# Fitting a nanobody to an acidic site on a DinB family protein

An acidic surface is a difficult partner, because its carboxylates are already well served by water. A binder that covers them has to repay the lost hydration with salt bridges or hydrogen bonds while fitting the uncharged groups in between. That was the problem on this DinB family protein from Bacillaceae, where glutamates and aspartates lay among aromatic, amide and nonpolar side chains in helices and loops. All structures and binding outcomes here came from computational prediction, and none was measured.

Target sequence: MINGGNTMSSIVLGQFNKVRGWTIQISEKLSEEMVNIQPEGFNNTIKWHLGHLVTETEYFMFELSKRPMNIPDHYNDFFAPGTKPANWIGQAPPLTELINELKDQLKRVNENPFETFHQILEKPVHGFTTMMDAASFSVLHESVHIGHIEAMERLLKISDL

Starting nanobody (VHH): DVQLVESGGGVVQPGGSLRLSCVASGYTSGIYSAGWYRQAPGKEREKVAHIYSGGTTYYADSAKGRFTISRDESKNTVYLQMNSLRPEDTAAYYCRALEGELRIFYWGQGTLVTVSS

The predicted pose of the binder on its target:
């Protein structure tokens, strides 16, 4: 399709807006105390999942497109792939900061949607050849983490009851 | 295989200096960011200094003014220059670096620094 890229960009952007909307909605119902609890059977906390989404979405949507990153430099220390709360050194960001970063990132992705998605990567990255590939994966990635967050939230609420 | 190897540790008197080196091998996209951490016996590991991809540096309060982190991209190496050393700086020092493509942190095995008279 001659215009298939623009149609796919609209779909991917719409899905990103939907999934990030869910992430923000659930995060606003949580407390600092809840997000720092590591439930039995989990290697992570809700705070880790939220920070990981901020950090990885910034990578997929901004760094890979060669756009300036706009999150605190030290987020990778806590939230890069393979990190976990049990191994944290220093003070991780508070929930309120993470919610603000989630909202800011949503705004920035929407400000230049076609520039974000239409770029061909300078070099293929783990099977990705276009920004469309990376952005589509970012949506999938966030959906998986929302599933973890919802499961953890449910577990924590049952424990309160 | 990604590997970080620290060197430059040793025994030094108070007020002395040491320069630690951390050489990365197997990094396909080089070092994205890197830092130095230390762990004294019986203590928790703490971040001492870090240099981020944008050139921003971080120093713990205990290190400010005495330690300097730097990198040599041509040698894929990160340095920690430690001046005015104190007995409290005695610890194992570990390099931690973020690989640019995989975006996974790796740890070195550490180098021991002992400051004693």
């Amino acid at each position: 399709m001659i215009n298939g890229g623009n149609t796919m960009s609209s779909i991917v952007l719409g899905q990103f807006n939907k999934v990030r909307g869910w992430t923000i909605q659930i995060s606003e119902k949580l407390s600092e105390e809840m997000v720092n609890i590591q439930p039995e059977g989990f290697n992570n906390t809700i705070k880790w999942h939220l920070g990981h989404l901020v950090t990885e979405t910034e990578y997929f949507m901004f760094e890979l497109s060669k756009r300036p990153m706009n999150i605190p430099d030290h987020y990778n220390d806590f939230f890069a792939p393979g990190t976990k709360p049990a191994n944290w050194i220093g003070q991780a960001p508070p929930l309120t900061e993470l919610i603000n970063e989630l909202k800011d990132q949503l705004k920035r992705v929407n400000e230049n949607p076609f520039e974000t998605f239409h770029q061909i990567l300078e070099k293929p990255v783990h099977g990705f050849t276009t920004m469309m590939d990376a952005a589509s994966f970012s949506v999938l990635h966030e959906s998986v983490h929302i599933g973890h967050i919802e499961a953890m939230e449910r577990l924590l609420k049952i424990s309160d009851l | 295989d990604v590997q970080l190897v620290e060197s430059g540790g040793g025994v030094v008197q108070p007020g002395g200096s040491l320069r630690l080196s951390c050489v990365a091998s197997g990094y396909t996209s080089g070092i994205y960011s890197a830092g130095w951490y230390r762990q004294a016996p019986g203590k928790e590991r703490e971040k001492v200094a870090h240099i981020y991809s944008g050139g921003t540096t971080y120093y713990a309060d205990s290190a400010k003014g005495r330690f300097t982190i730097s990198r040599d991209e041509s040698k894929n190496t990160v340095y920690l220059q430690m001046n005015s050393l104190r007995p409290e700086d005695t610890a194992a020092y570990y390099c931690r670096a973020l690989e640019g493509e995989l975006r996974i942190f790796y740890w070195g095995q550490g180098t021991l620094v002992t400051v004693s008279s």

Residues are numbered sequentially along each chain, without an antibody numbering scheme. Each step made one edit to the reference, meaning the best design up to that point, beginning with the starting nanobody.

## Around the target's Glu56, Glu63 and Pro81

Step 1 was R103K, in the binder's CDR3. Arg103 had formed a salt bridge with the target's Glu56, hydrogen-bonded to its Asn76, and lain against its Tyr59 and Pro81. The edit was likely a large setback, and the reference stood. The prediction gave no reliable placement for the lysine variant. Lysine keeps the positive charge but lacks arginine's flat guanidinium group, which can donate hydrogen bonds in several directions, so charge alone was probably insufficient.

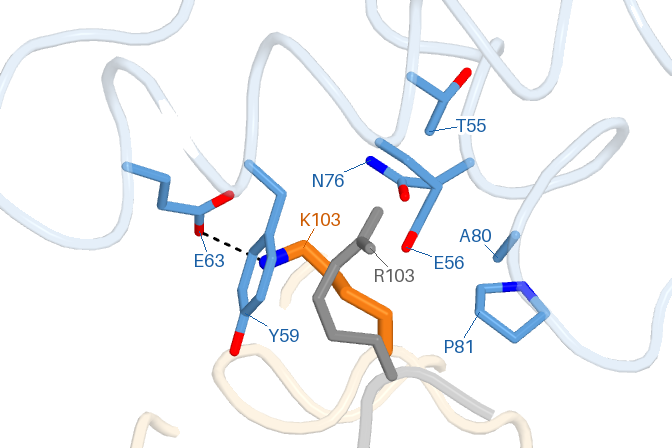
R103K is shown near the target's Glu56, Tyr59, Asn76 and Pro81, with the old side chain gray, the new one orange and target residues blue. The close-ups each come from a single predicted structure, whose polar contacts are dashed; the discussion ignores those that don't recur across predictions.

Step 2, Y32F, removed the hydroxyl from a CDR1 tyrosine that had both rested against and hydrogen-bonded to the target's Glu63. Judged against the reference, it conferred diminished predicted binding and was dropped. Phe32 still met Glu63 and also touched the target's Tyr59, but the hydrogen bond was gone. Covering a carboxylate without offering it a donor was the likely cost.

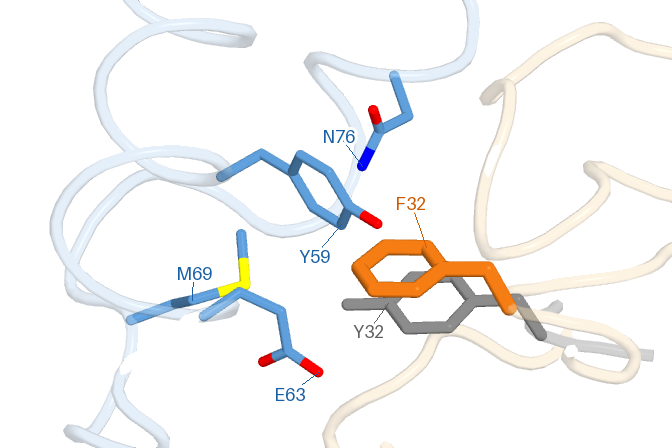
Y32F is shown with the target's Tyr59, Glu63, Met69 and Asn76.

Step 3 was I104L, at a CDR3 residue that had leaned on the target's Pro81. The model suggested that affinity stayed about where it was, and Ile104 was retained. Leucine made the same contact. The proline ring offers a nonpolar surface, which apparently accepted either isomer.

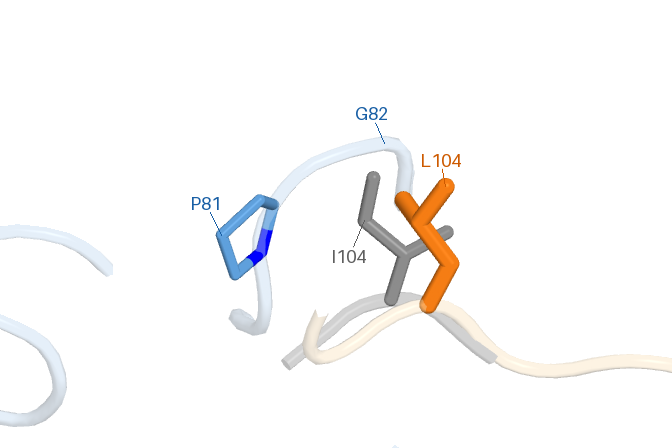
I104L is shown beside the target's Pro81 and Gly82.

Step 4, S53R, replaced a CDR2 serine that had made no consistent contact with the target. It was likely an improvement, and this variant became the reference. Arg53 formed a salt bridge with the target's Glu63. The longer, positive side chain presumably reached a carboxylate that serine could not, without sacrificing a contact of its own.

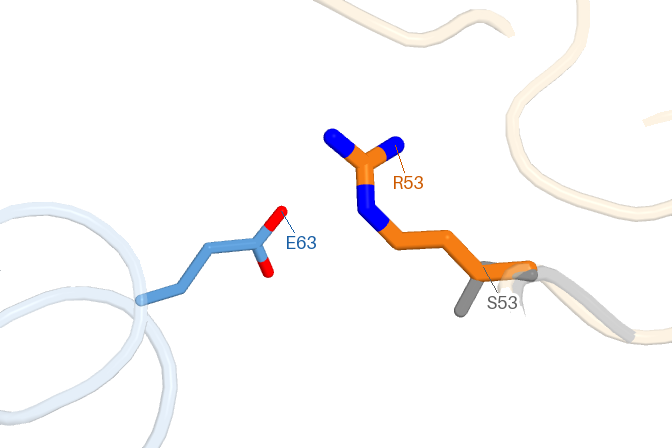
S53R is shown with the target's Glu63.

Step 5 was Y32S, which exchanged the CDR1 tyrosine that had covered and hydrogen-bonded to the target's Glu63 for a much smaller alcohol. Relative to the reference, now carrying Arg53, predicted binding was greatly diminished, and the edit was discarded. Ser32 had no lasting hold on the target, and the nanobody settled differently. Its Ser33 gained a hydrogen bond to the target's Asp77, while its Tyr37 and Lys47 bonded to the target backbone at Asn87 and Trp88, respectively. Meanwhile the binder's Arg45, Lys47 and Tyr52 lost their respective contacts with the target's Ile89, Asp77 and Asp73. Together with Y32F, this suggested that the ring supplied contact and reach, and the hydroxyl supplied a partner for the carboxylate.

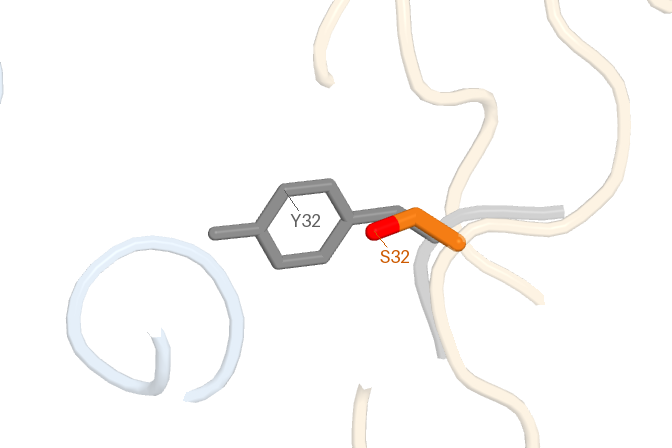
Y32S is shown with the old binder laid onto the new pose and no target residue near enough to draw.

## The middle of CDR3

Step 6, R103F, put an aromatic ring in place of the arginine that had linked the target's Glu56 and Asn76 while lying against Tyr59 and Pro81. The model suggested far lower affinity than before, so Arg103 stayed. No dependable binding arrangement emerged. Phenylalanine could in principle suit the neighboring rings, but it offers nothing to a carboxylate or an amide, which may explain the loss.

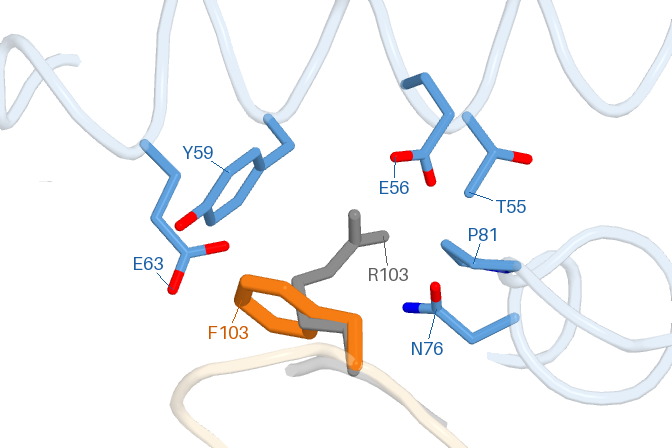
R103F is shown with the variant laid onto the earlier design's pose, near the target's Glu56, Tyr59, Asn76 and Pro81.

Step 7 was L102P, at a CDR3 leucine that had only grazed the target's Pro81. It was likely a setback and was not kept. Pro102 made no consistent target contact, although the binder's Glu101 gained a hydrogen bond to the target's Tyr59 and its Phe105 reached the target's Thr83. These contacts did not readily explain the result. Proline restricts the backbone and removes an amide hydrogen, so it may have disturbed the loop next to Arg103.

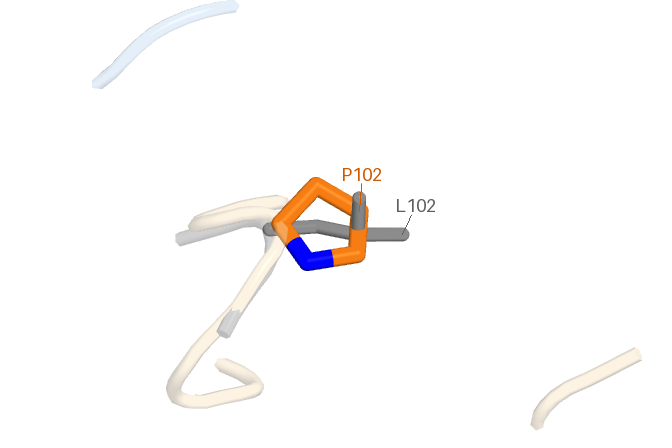
L102P is shown with no target residue close enough to be drawn.

Step 8 repeated R103K, this time with Arg53 present. Arg103 had still held the target's Glu56 and Asn76 and touched its Tyr59 and Pro81. Against this reference, the edit conferred sharply diminished predicted binding and was set aside. Again the complex could not be modelled with confidence, so the added salt bridge at Glu63 apparently did not make lysine acceptable.

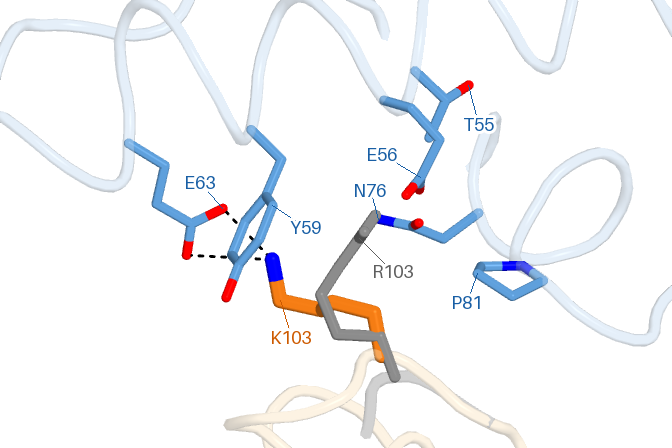
R103K is shown among the target's Glu56, Tyr59, Glu63, Asn76 and Pro81.

Step 9, R103L, tried a branched hydrocarbon where arginine had made polar bonds to the target's Glu56 and Asn76 and close contact with Tyr59 and Pro81. The model put affinity far below that of the reference, which remained unchanged. The variant's position on the target was uncertain. Leucine is shorter and has no side-chain donors, so it probably left both polar partners unserved.

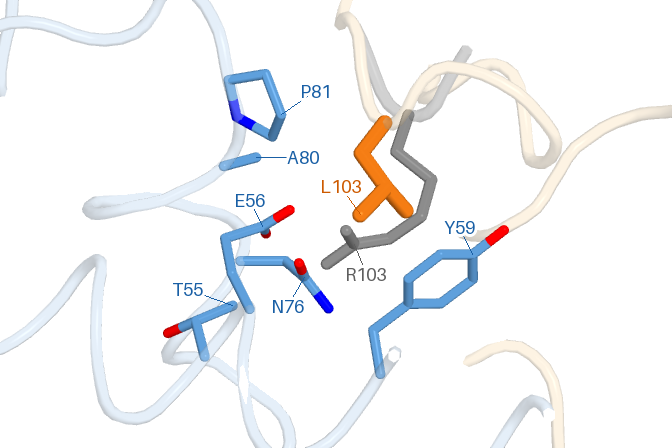
R103L is shown with the variant laid onto the earlier design's pose, beside the target's Glu56, Tyr59, Asn76 and Pro81.

## The CDR1 edge and the CDR3 contact with Glu56

Step 10 was S29K, at a CDR1 serine that had just brushed the target's Lys123. It was likely a wash, and Ser29 was kept. Lys29 made only a glancing contact with the target's Glu63, and the nanobody repositioned. Its Tyr32 left Glu63 to rest against the target's Asn76, hydrogen-bonding to that residue and to the backbone of Asp73, while its Arg45 lost contact with the target's Ile89. The gains and losses may have cancelled. Unlike Arg53, this added positive charge found no salt bridge.

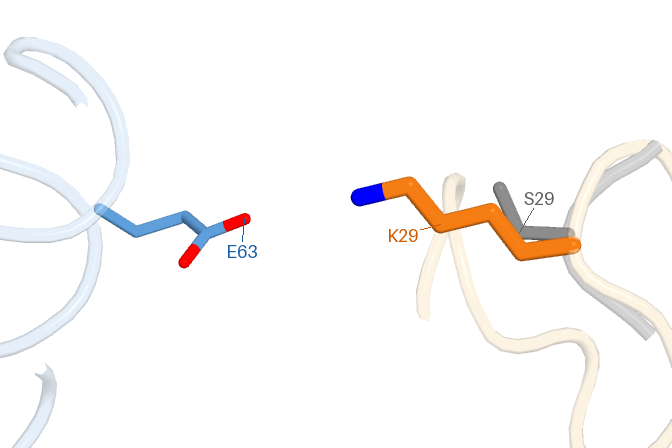
S29K is shown near the target's Glu63, with the old binder laid onto the new pose.

Step 11, R103Q, substituted a neutral amide for the CDR3 arginine that had spanned the target's Glu56, Tyr59, Asn76 and Pro81. Compared with the reference, it conferred much weaker predicted binding and went no further. This variant also lacked a trustworthy pose. Glutamine can hydrogen-bond but has neither arginine's charge nor its length. Since lysine, phenylalanine and leucine had also fared badly, the position seemed to need charge, reach and a flat array of donors together.

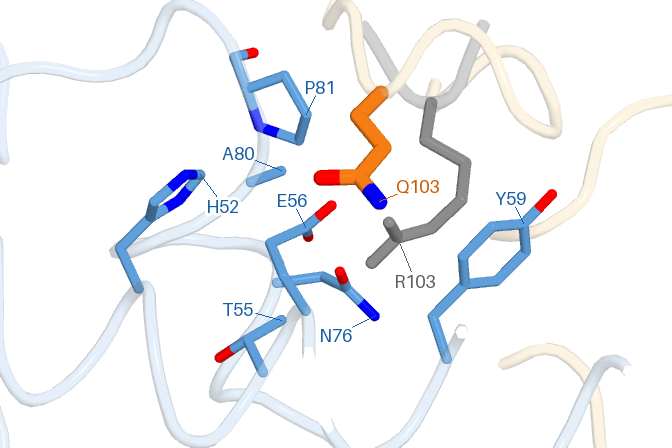
R103Q is shown with the variant laid onto the earlier design's pose, near the target's His52, Glu56, Tyr59, Asn76 and Pro81.

## The target's stretch from Asp73 to Ala80

Step 12 was Y52G, in CDR2. In the reference, Tyr52 had lain across the target's Asp73 and His74 and hydrogen-bonded to its Asp77. The model suggested that the edit left affinity lower than before, so the tyrosine stayed. Gly52 kept only a faint contact with Asp73. Losing the ring's surface and its hydrogen bond was the probable cause, though glycine may also have loosened the loop.

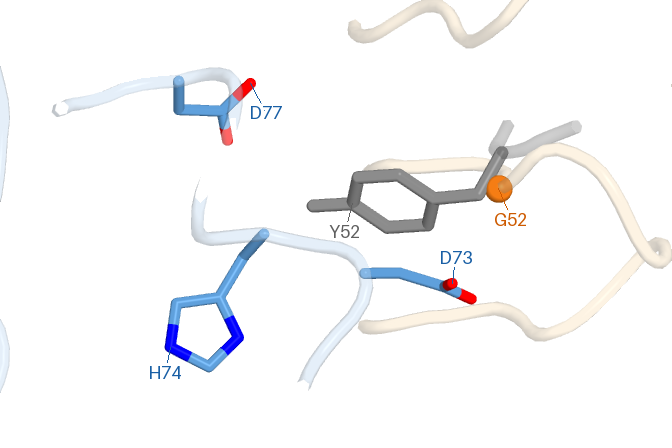
Y52G is shown with the target's Asp73, His74 and Asp77.

Step 13, L98S, shortened a CDR3 leucine that had nestled against the target's Asn76. It was likely a severe setback, and Leu98 was retained. The model could not place the variant convincingly. Although asparagine is polar, the face of its amide can sit against hydrocarbon, and serine may have left a gap there. The leucine might also have supported the shape of CDR3, since its modest contact hardly accounted for so large an effect.

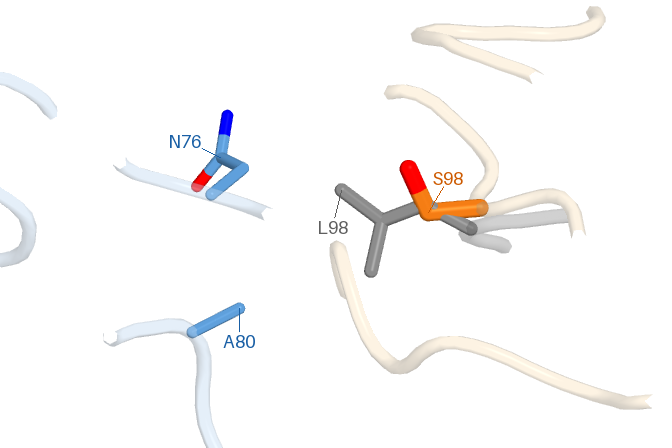
L98S is shown beside the target's Asn76 and Ala80.

Step 14 was F105I, at a CDR3 ring that had covered the target's Asn76, Asp77 and Ala80. Judged against the reference, it conferred greatly diminished predicted binding and was not adopted. Ile105 touched the target's Thr83 instead. The binder's Arg96 gained a salt bridge with the target's Asp77, and the backbone of its Glu101 hydrogen-bonded to the target's Tyr59, but these did not compensate. A broad, flat ring probably fitted this patch in a way that a branched chain could not.

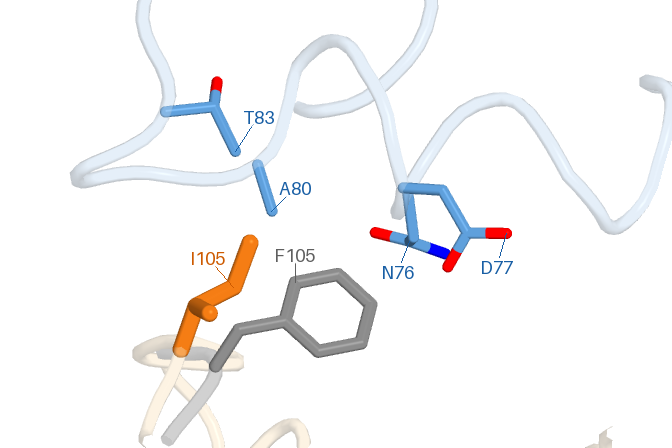
F105I is shown with the target's Asn76, Asp77, Ala80 and Thr83.

Step 15, S33E, placed a carboxylate at a CDR1 position where serine had not regularly touched the target. The model suggested higher affinity than before, and the variant became the reference. Glu33 lay against the target's Asn76 and hydrogen-bonded to it, despite sitting close to the negative charge of the target's Asp77. That aspartate gained a salt bridge with the binder's Arg96 and lost its hydrogen bond to the binder's Tyr52. Asparagine's amide is a good donor for a carboxylate, and this pairing plausibly outweighed the repulsion, perhaps helped by the positive charge of Arg96.

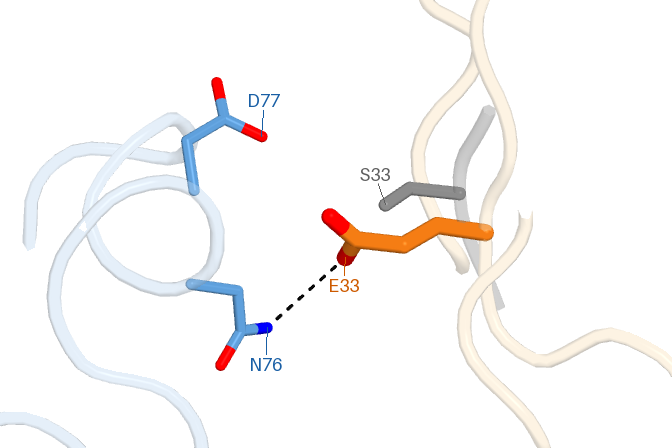
S33E is shown with the target's Asn76 and Asp77.

## What this target wants from a binder

The best design overall carried S53R and S33E. Its predicted binding was far better than that of the starting nanobody, and its interface was modelled with confidence.

Final nanobody: DVQLVESGGGVVQPGGSLRLSCVASGYTSGIYEAGWYRQAPGKEREKVAHIYRGGTTYYADSAKGRFTISRDESKNTVYLQMNSLRPEDTAAYYCRALEGELRIFYWGQGTLVTVSS

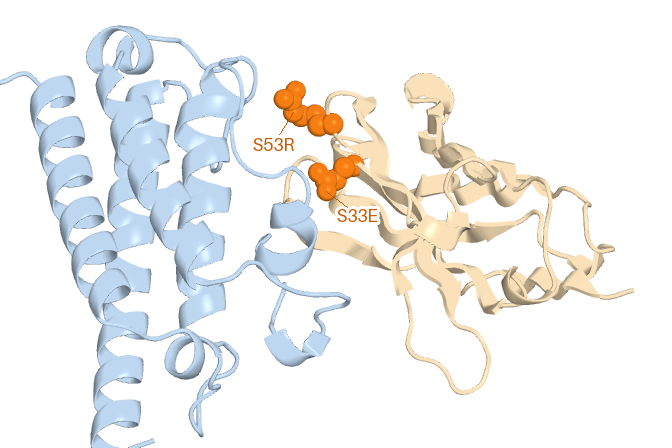
The whole final complex is shown with the target pale blue, the binder pale orange and the side chains that differ from the start as orange spheres.

The predictions favored a binder that served the target's acids with well-placed donors. Arginine at binder position 103, joining the target's Glu56 and Asn76, tolerated none of the replacements tried. The target's Glu63 was best met by tyrosine at binder position 32 and arginine at 53. Around the target's Asn76, the predictions favored glutamate at binder position 33, leucine at 98 and phenylalanine at 105, with tyrosine at 52 covering the target's Asp73 and His74. Either isoleucine or leucine at binder position 104 suited the target's Pro81.

Other modelled contacts were never tested by editing. The binder's Lys47 and Arg96 formed salt bridges with the target's Asp77, its Thr56 hydrogen-bonded to the target's Asp73, and its framework residues Tyr37, Arg45 and Trp107 gathered around the target's Ile89.

The predictions argued against replacing the binder's Arg103, even with lysine, removing the hydroxyl from its Tyr32, shrinking its side chains at 32, 52, 98 or 105, and putting proline at 102. They also gave no support to choosing residues by net charge alone: a lysine without a firm partner brought no predicted gain on this acidic site, whereas a glutamate with one did.